Biochemist: This site puts exposed hydrophobic side chains on β-strands right beside acidic ones. A binder has to cover the greasy surface without stranding a charge away from water. What are we working with?

Structural biologist: A nanobody against a bacterial Ig-like domain-containing protein from Chloroflexota, possibly just one domain of it. The structures are computed, and every effect on binding is a judgment from a prediction model's assessment of the interface, not a measurement.

Biochemist: Here are the sequences, each numbered sequentially, with no antibody numbering scheme.

Target: MTFNLALDFEGIGDESVVRSDTVLLRGRTAPDAIVSVNGVIIPVQADGTFELTLALDPGPNLIEIVASDLDGNSVSSSLAIISIPEDSP

Starting nanobody: QVQLVESGGGLVQAGGSLRLSCAASGSFSPSGIVGWYRQAPGKQRELVAAIFSKGIKYYADSVKGRFTLSRDNAKNTVYLQMNSLKPEDTAVYYCNVADRDNYWGQGTQVTVSS

Predicted structure:
Amino acid sequence: MTFNLALDFEGIGDESVVRSDTVLLRGRTAPDAIVSVNGVIIPVQADGTFELTLALDPGPNLIEIVASDLDGNSVSSSLAIISIPEDSP
Amino acid sequence: QVQLVESGGGLVQAGGSLRLSCAASGSFSPSGIVGWYRQAPGKQRELVAAIFSKGIKYYADSVKGRFTLSRDNAKNTVYLQMNSLKPEDTAVYYCNVADRDNYWGQGTQVTVSS
């Protein structure tokens, strides 16, 4: 039994530059999937949605997201974000 | 493990051009971020230009139209072509490669005289 395991994101652009030291990671995957972000498992809602505020280091950040189902299928995605936080307005 | 070797800095008159090179030794992931940063005396290090693995490029507003970043994966080298240089471009320029780990060069001095 093989599912097409989805992993979709909203509100954040891969390969982007942000002026914040945080980013909101919002996405959707299959129901009952397990999601990890840089190796840390995060809560996933019953409808497959997830949301996490990530702290960013100044400069480049590579964020690896992996979704896995109970049948052993997995999908991964990488987000590349450069953080240049504003020190003074 | 990646080591970065920068070259191409120097003294140049305003309006002139320089080409900075950053050669990488060793292997790095093609999904990495490559960029140039600069730090002027008394200021914080700032992002000048970046190229992402899929080819999207970013330039700081202060350098748009004057600087061109390119990446030659076959040579493990990145370049920053700097045209129409101004005294405010004077800084130490650092190349950066970020993949699984974050690598910085030692920096190369660019001095633009008026």

How do they meet?

Structural biologist: The nanobody's Ile33 in CDR1 lies across the target's Pro60, Leu62, Ala80 and Ile82. In CDR2, Phe52 covers target Glu15, Ser16, Ala80 and Ile82, while Ser53 and Lys54 hydrogen-bond to Glu15. Framework Leu47 rests against target Val17, Ile82 and Ile84, and CDR3 meets Pro60. All mutations are in the nanobody.

Biochemist: Take Ile33 to Leu, Ala50 to Val, Tyr58 to Arg and Asp99 to Arg.

Structural biologist: That mutant ranks lower and has no reliable pose. Ile33 and Tyr58, which lies against target Val17, both make hydrophobic contacts that reshaping or adding charge could disturb. Ala50 and Asp99 only graze the target, but I can't separate the four mutations.

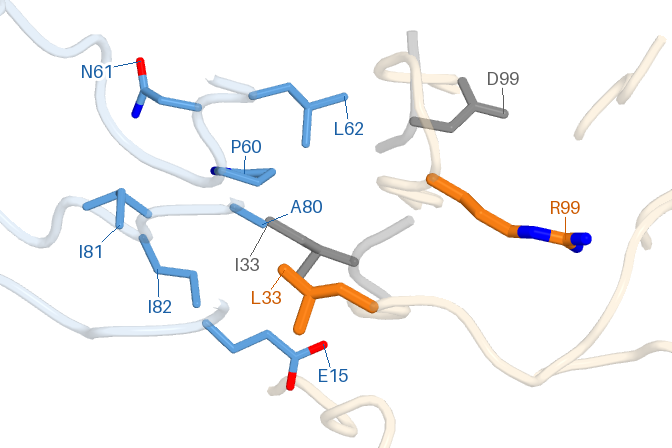
Ile33 to Leu and Asp99 to Arg near target Pro60, Leu62 and Ile82, with old side chains gray, new ones orange and target residues blue. Throughout, dashed lines are the polar contacts of just the one model drawn; the text follows the consensus of the predictions, so the two can differ.

Biochemist: What about Gly32 to Tyr in CDR1 with Ala98 to Leu in CDR3?

Structural biologist: The pair is expected to hurt. Leu98 extends alanine's contact with target Pro60 to Asn61 and Leu62, but Tyr32, like the glycine, finds no lasting partner. Tyr58 gains target Ile84, while Leu47 loses Val17 and Phe52 loses Ser16, so a shift in seating may offset the gains.

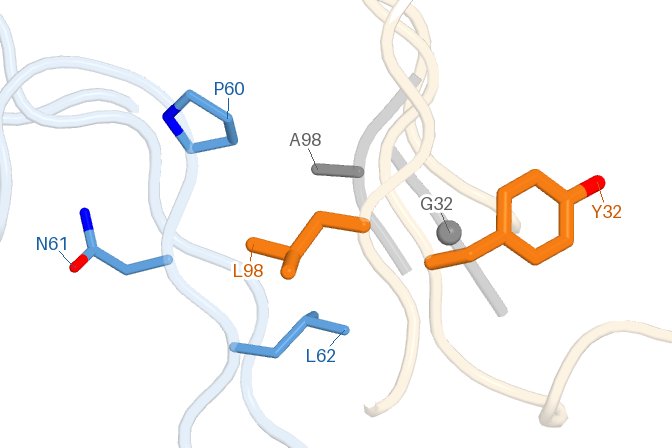
Ala98 to Leu and Gly32 to Tyr, with target Pro60, Asn61 and Leu62.

Biochemist: Lys54 to Thr, Gly55 to Ser, Asp99 to Trp and Asn102 to Arg?

Structural biologist: This ranks far lower, and the model cannot place it with confidence. Threonine cannot keep Lys54's salt bridge to target Asp14, and the other three add bulk where the fit was only glancing. Which matters is unresolved.

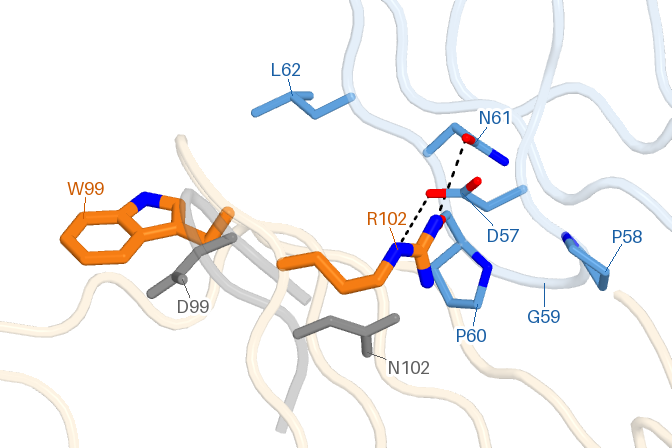
Asn102 to Arg and Asp99 to Trp beside the target stretch from Asp57 to Leu62.

Biochemist: Suppose Ser53 goes to Arg and Asp101 to Asn.

Structural biologist: The ranking is about the same. Arg53 gives up serine's side-chain hydrogen bond to target Glu15 but keeps the one from its backbone, which may be the more useful. Position 101 has no steady contact either way.

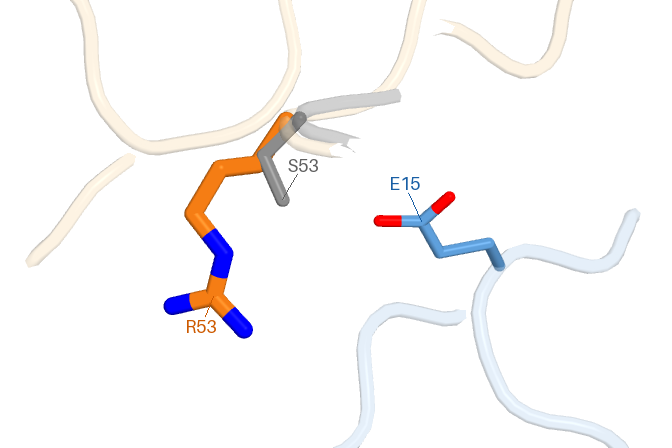
Ser53 to Arg beside target Glu15.

Biochemist: And Ile33 to Tyr, Gly55 to Tyr, Tyr58 to Leu and Asn102 to Val?

Structural biologist: Together they are expected to hurt badly, and no dependable pose emerges. A tyrosine may not fit where Ile33 meets the target's strands, and Leu58 offers target Val17 less surface than the ring does. Both are conjectures.

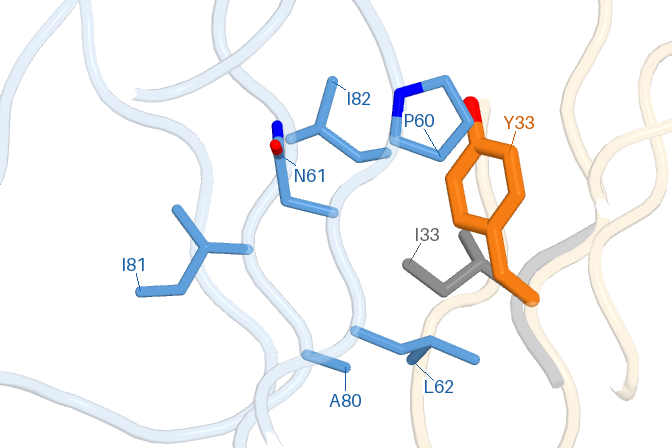
Ile33 to Tyr, laid onto the earlier design's pose, with target Pro60, Leu62, Ala80 and Ile82.

Biochemist: Ile33 to Val, Ser53 to Lys, Asn96 to Ala and Asp99 to Glu?

Structural biologist: Far lower, with the placement uncertain. Ile33 and Asn96 both touch target Pro60, so shortening them together could leave it poorly covered, though the other mutations may contribute.

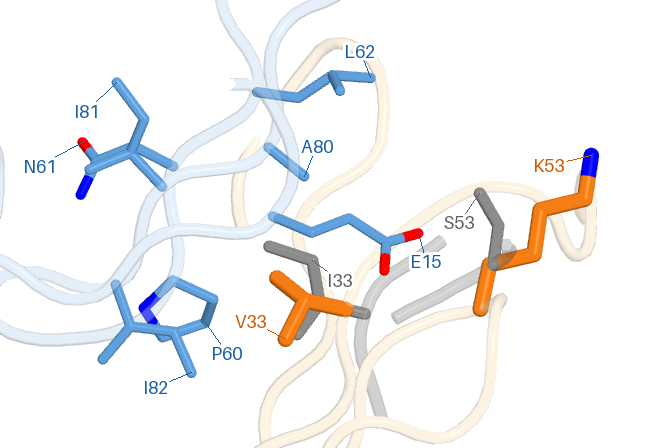
Ile33 to Val and Ser53 to Lys, with target Glu15, Pro60, Leu62 and Ile82.

Biochemist: How does Pro30 to Ile with Lys54 to Ser fare?

Structural biologist: It ranks higher and becomes the best design so far. Ser54 forfeits the salt bridge to target Asp14, keeps the backbone hydrogen bond to Glu15 and adds one from its hydroxyl. Ser53's side chain and Ile56 loosen their hold on Glu15. A short donor may suit that carboxylate, but position 30, off the interface before and after, could also help by reshaping CDR1.

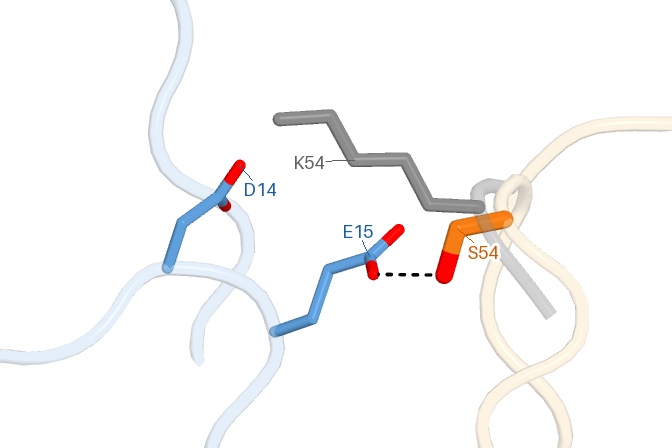
Lys54 to Ser with target Asp14 and Glu15.

Biochemist: From that design, Ala50 to Asp, Ser54 to Asn and Ile56 to Tyr?

Structural biologist: The mutant ranks far lower and yields no trustworthy complex. Ala50 just brushes target Ile82, so aspartate would put a charge against hydrophobic surface. The larger Asn54 and Tyr56 might also crowd target Glu15.

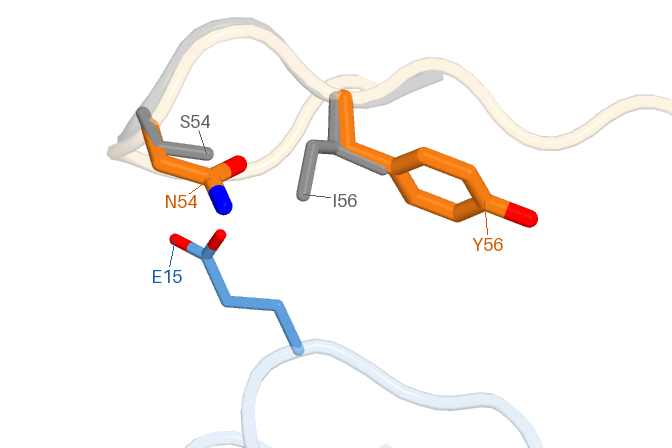
Ile56 to Tyr and Ser54 to Asn, laid onto the earlier design's pose, near target Glu15.

Biochemist: Tyr58 to Glu with Asp99 to Tyr?

Structural biologist: I expect those to hurt greatly, and the pose is unresolved. A carboxylate is a poor substitute for a ring against target Val17, even with Arg19 nearby. Tyr99, replacing a light contact with target Leu62, may share the blame.

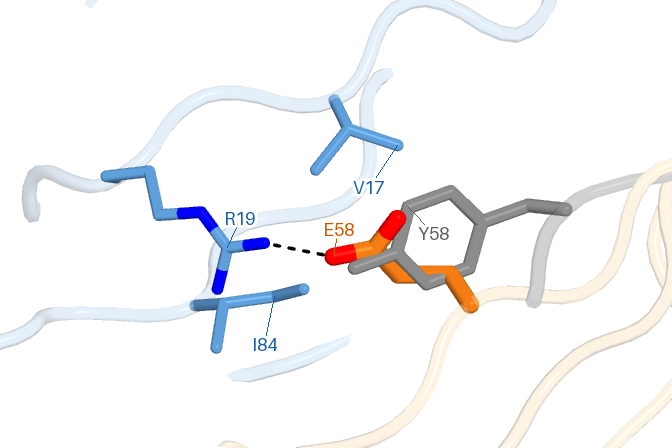
Tyr58 to Glu with target Val17, Arg19 and Ile84.

Biochemist: Within CDR2, Phe52 to Tyr, Ser54 to Asn and Tyr58 to Lys?

Structural biologist: That ranks far below the best design so far, without a credible pose. Phe52 now spans target Glu15, Ser16, Val17, Ala80 and Ile82, where an added hydroxyl might lack room or a partner. Ser54's hydroxyl and Tyr58's ring disappear too.

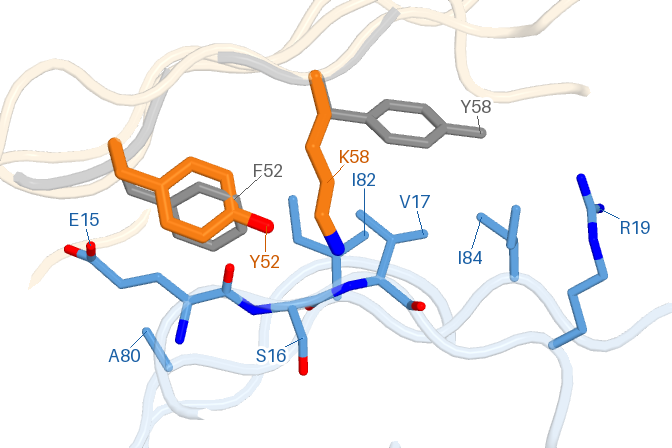
Phe52 to Tyr and Tyr58 to Lys, laid onto the earlier design's pose, with target Glu15, Val17, Ala80 and Ile82.

Biochemist: Consider Phe52 to Arg, Ile56 to Glu, Ala98 to Leu and Asp99 to Glu.

Structural biologist: They are expected to hurt severely. Arg52 hydrogen-bonds to the backbone of target Glu15 but abandons Ser16, Val17, Ala80 and Ile82. Glu56 has no steady partner, Ser54 loses its backbone bond, and Ile33 slips off target Leu62 and Ala80. Leu98 reaches Ala80, but the new contacts apparently cannot replace the lost hydrophobic cover.

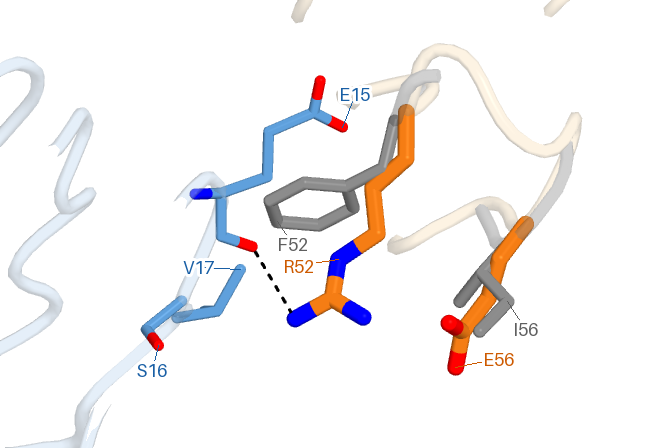
Phe52 to Arg and Ile56 to Glu, with the old binder laid onto the new pose, beside target Glu15, Ser16 and Val17.

Biochemist: Phe52 to His, Ser54 to Gly and Asn96 to Tyr?

Structural biologist: The ranking falls a long way, and the docking is uncertain. Histidine is smaller and more polar than Phe52, glycine has no hydroxyl for target Glu15, and Tyr96 may crowd target Pro60. Any could be responsible.

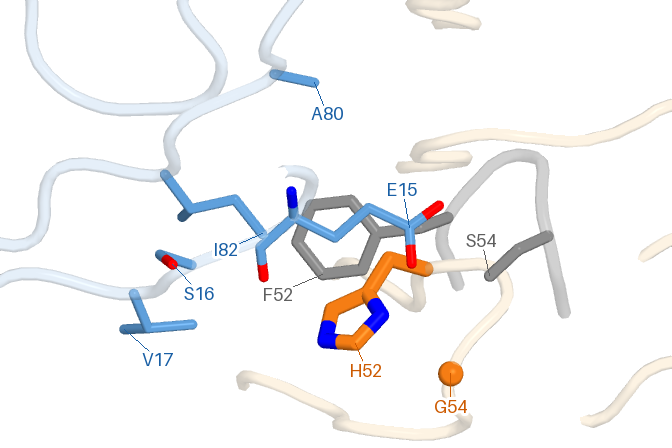
Phe52 to His and Ser54 to Gly, with target Glu15, Val17, Ala80 and Ile82.

Biochemist: What happens with Ser53 to Arg and Asn102 to Leu?

Structural biologist: They leave the ranking essentially unchanged. Position 53 keeps its backbone bond to target Glu15. Leu102 makes fuller contact with target Pro60 than asparagine does, without an evident payoff.

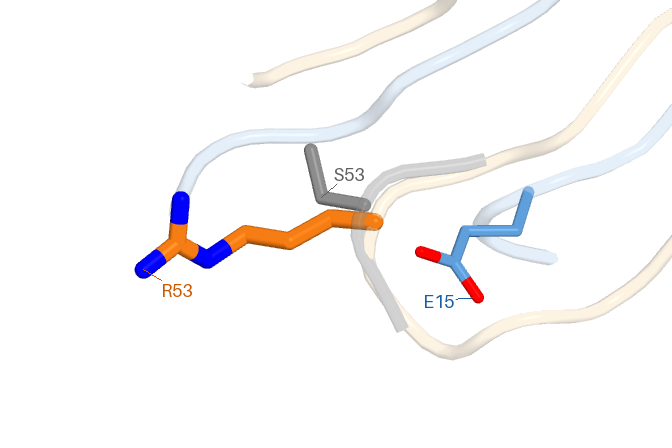
Ser53 to Arg next to target Glu15.

Biochemist: Phe52 to Asn, Ser53 to Arg and Asp99 to His?

Structural biologist: This one ranks much lower, with no convincing pose. Arg53 is tolerated in other mutants, so suspicion falls on His99 or, more plausibly, on a small amide replacing Phe52's broad hydrophobic face.

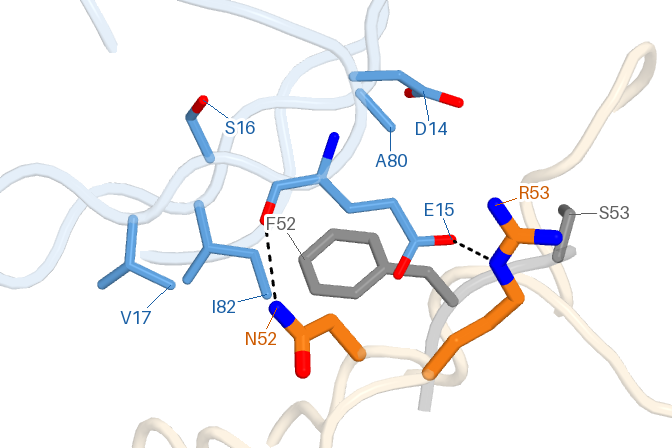
Phe52 to Asn and Ser53 to Arg, with target Asp14, Glu15, Val17 and Ile82.

Biochemist: Then Phe52 to Trp, Ser54 to Ile and Asn96 to Asp?

Structural biologist: Those are expected to hurt heavily, and I have no reliable contacts to read. Tryptophan may overfill Phe52's space, Ile54 has no side-chain donor for target Glu15, and Asp96 brings a charge up to target Pro60.

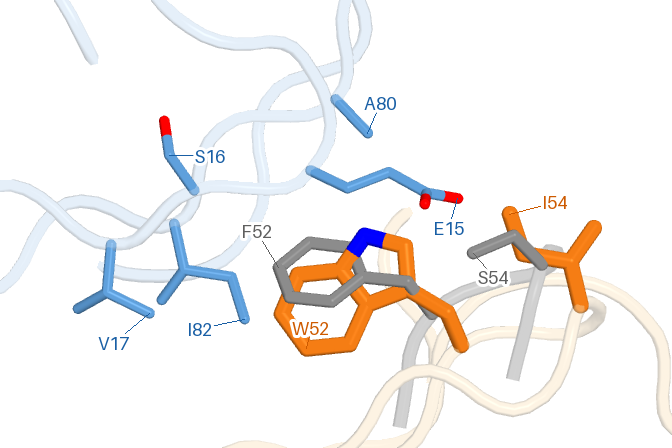
Phe52 to Trp and Ser54 to Ile, laid onto the earlier design's pose, with target Glu15, Val17 and Ile82.

Biochemist: Phe52 to Asn, Tyr58 to Met and Ala98 to Ser?

Structural biologist: It ranks far lower, and the model settles on no clear arrangement. Both rings over target Val17 go at once, a likely cause, while Ser98 adds polarity beside target Pro60.

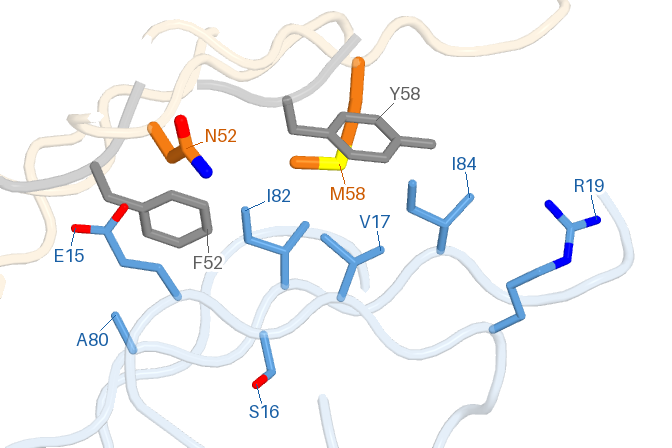
Phe52 to Asn and Tyr58 to Met, with target Val17, Ala80, Ile82 and Ile84.

Biochemist: How about Ser29 to Gly, Ser31 to Ile, Gly32 to Tyr and Ala98 to Leu?

Structural biologist: This mutant ranks higher and is now the best design so far. Tyr32 lies against target Leu62, Ser78 and Ala80, where glycine offers nothing, and Leu98 spreads from Pro60 to Asn61 and Leu62. Ile33 gives up Leu62, and Ser53 regains its side-chain bond to target Glu15.

Biochemist: Yet Tyr32 and Leu98 rank lower in the starting nanobody.

Structural biologist: There the tyrosine never settles on the target. Gly29 and Ile31 make no steady contact, but they and the inherited Ile30 may reshape CDR1 to deliver the ring. That is an inference, and Ser54 differs too.

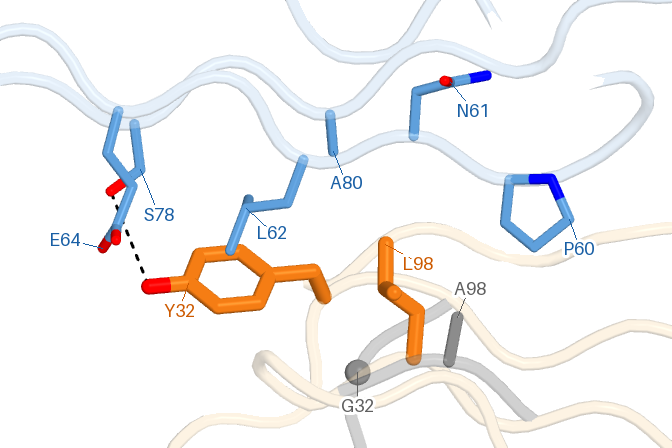
Ala98 to Leu and Gly32 to Tyr, with target Pro60, Asn61, Leu62, Ser78 and Ala80.

Biochemist: On that background, Val34 to Thr, Ser53 to Arg and Ile56 to Lys?

Structural biologist: The set is expected to help, giving a new best design so far. Where Ile56 only skims target Glu15, Lys56 hydrogen-bonds to its backbone. Arg53 retains just its backbone bond, and position 34 stays off the interface. Positive charge may suit this acidic edge, though earlier Arg53 mutants show no gain and nothing isolates Lys56.

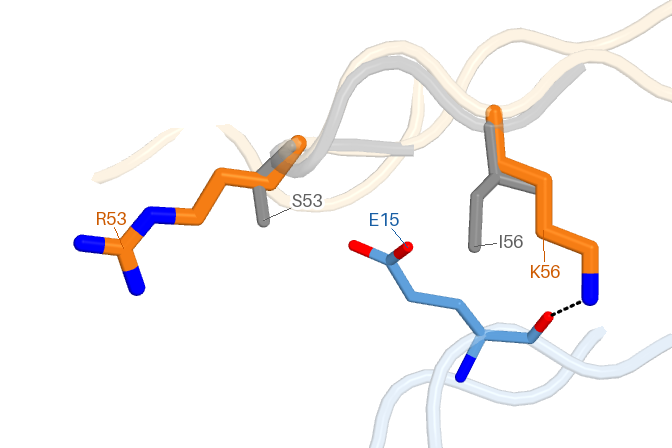
Ser53 to Arg and Ile56 to Lys around target Glu15.

Biochemist: Ser54 to Ile, Tyr58 to Asn, Leu98 to His and Asn102 to Phe?

Structural biologist: That ranks far lower and cannot be placed reliably. It removes the hydroxyl bonded to target Glu15, the ring over Val17 and the leucine against Pro60 and Leu62, so the damage may be shared.

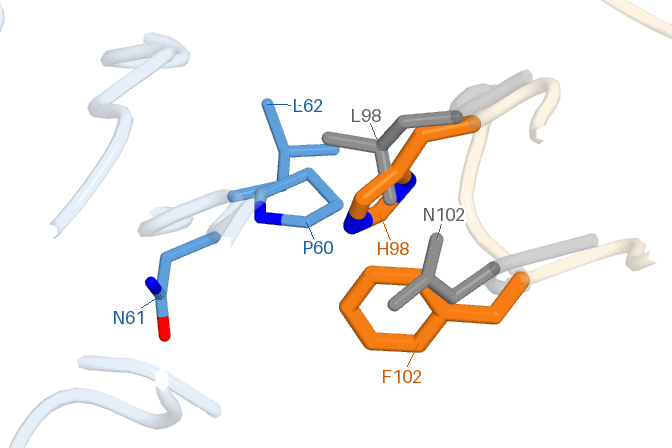
Leu98 to His and Asn102 to Phe, with target Pro60, Asn61 and Leu62.

Biochemist: Which design comes out on top overall?

Structural biologist: The one carrying Gly29, Ile30, Ile31, Tyr32, Thr34, Arg53, Ser54, Lys56 and Leu98. It ranks far higher than the start, with a confidently predicted interface.

Final nanobody: QVQLVESGGGLVQAGGSLRLSCAASGSFGIIYITGWYRQAPGKQRELVAAIFRSGKKYYADSVKGRFTLSRDNAKNTVYLQMNSLKPEDTAVYYCNVLDRDNYWGQGTQVTVSS

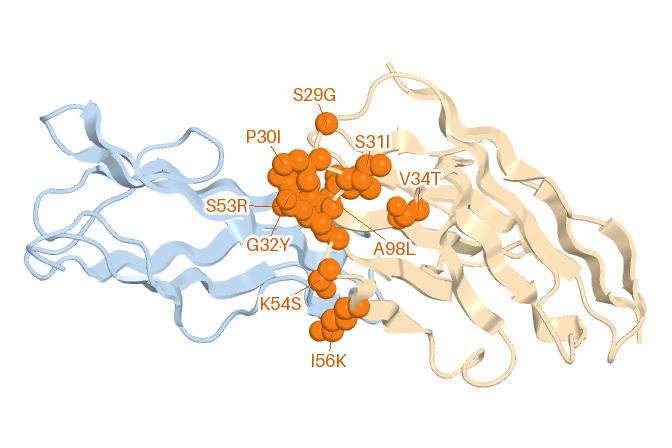
The whole final complex, with the target pale blue, the binder pale orange and side chains that differ from the start as orange spheres.

Biochemist: So what does this target want?

Structural biologist: The predictions favor continuous hydrophobic cover. Nanobody Ile33 sits over target Pro60, Ala80 and Ile82, and Phe52, Tyr58 and Leu47 share the stretch across Val17, Ile82 and Ile84. Leu98 and Tyr32 extend the cover over target Leu62, apparently provided CDR1 can present the ring. Asn96 and framework Trp104 flank target Pro60.

At the acidic edges, they favor hydrogen-bond donors and accept positive charge. The backbones of nanobody positions 53 and 54, Ser54's hydroxyl and Lys56 engage target Glu15, while Arg100 forms a salt bridge with target Glu64. The starting salt bridge to Asp14 appears dispensable.

They argue against replacing Ile33, Phe52, Tyr58 or Asn96, putting bulk at 54, or bringing charge onto the hydrophobic patch. Every such mutant ranks lower, though each carries several mutations, so the case against any single one remains an inference.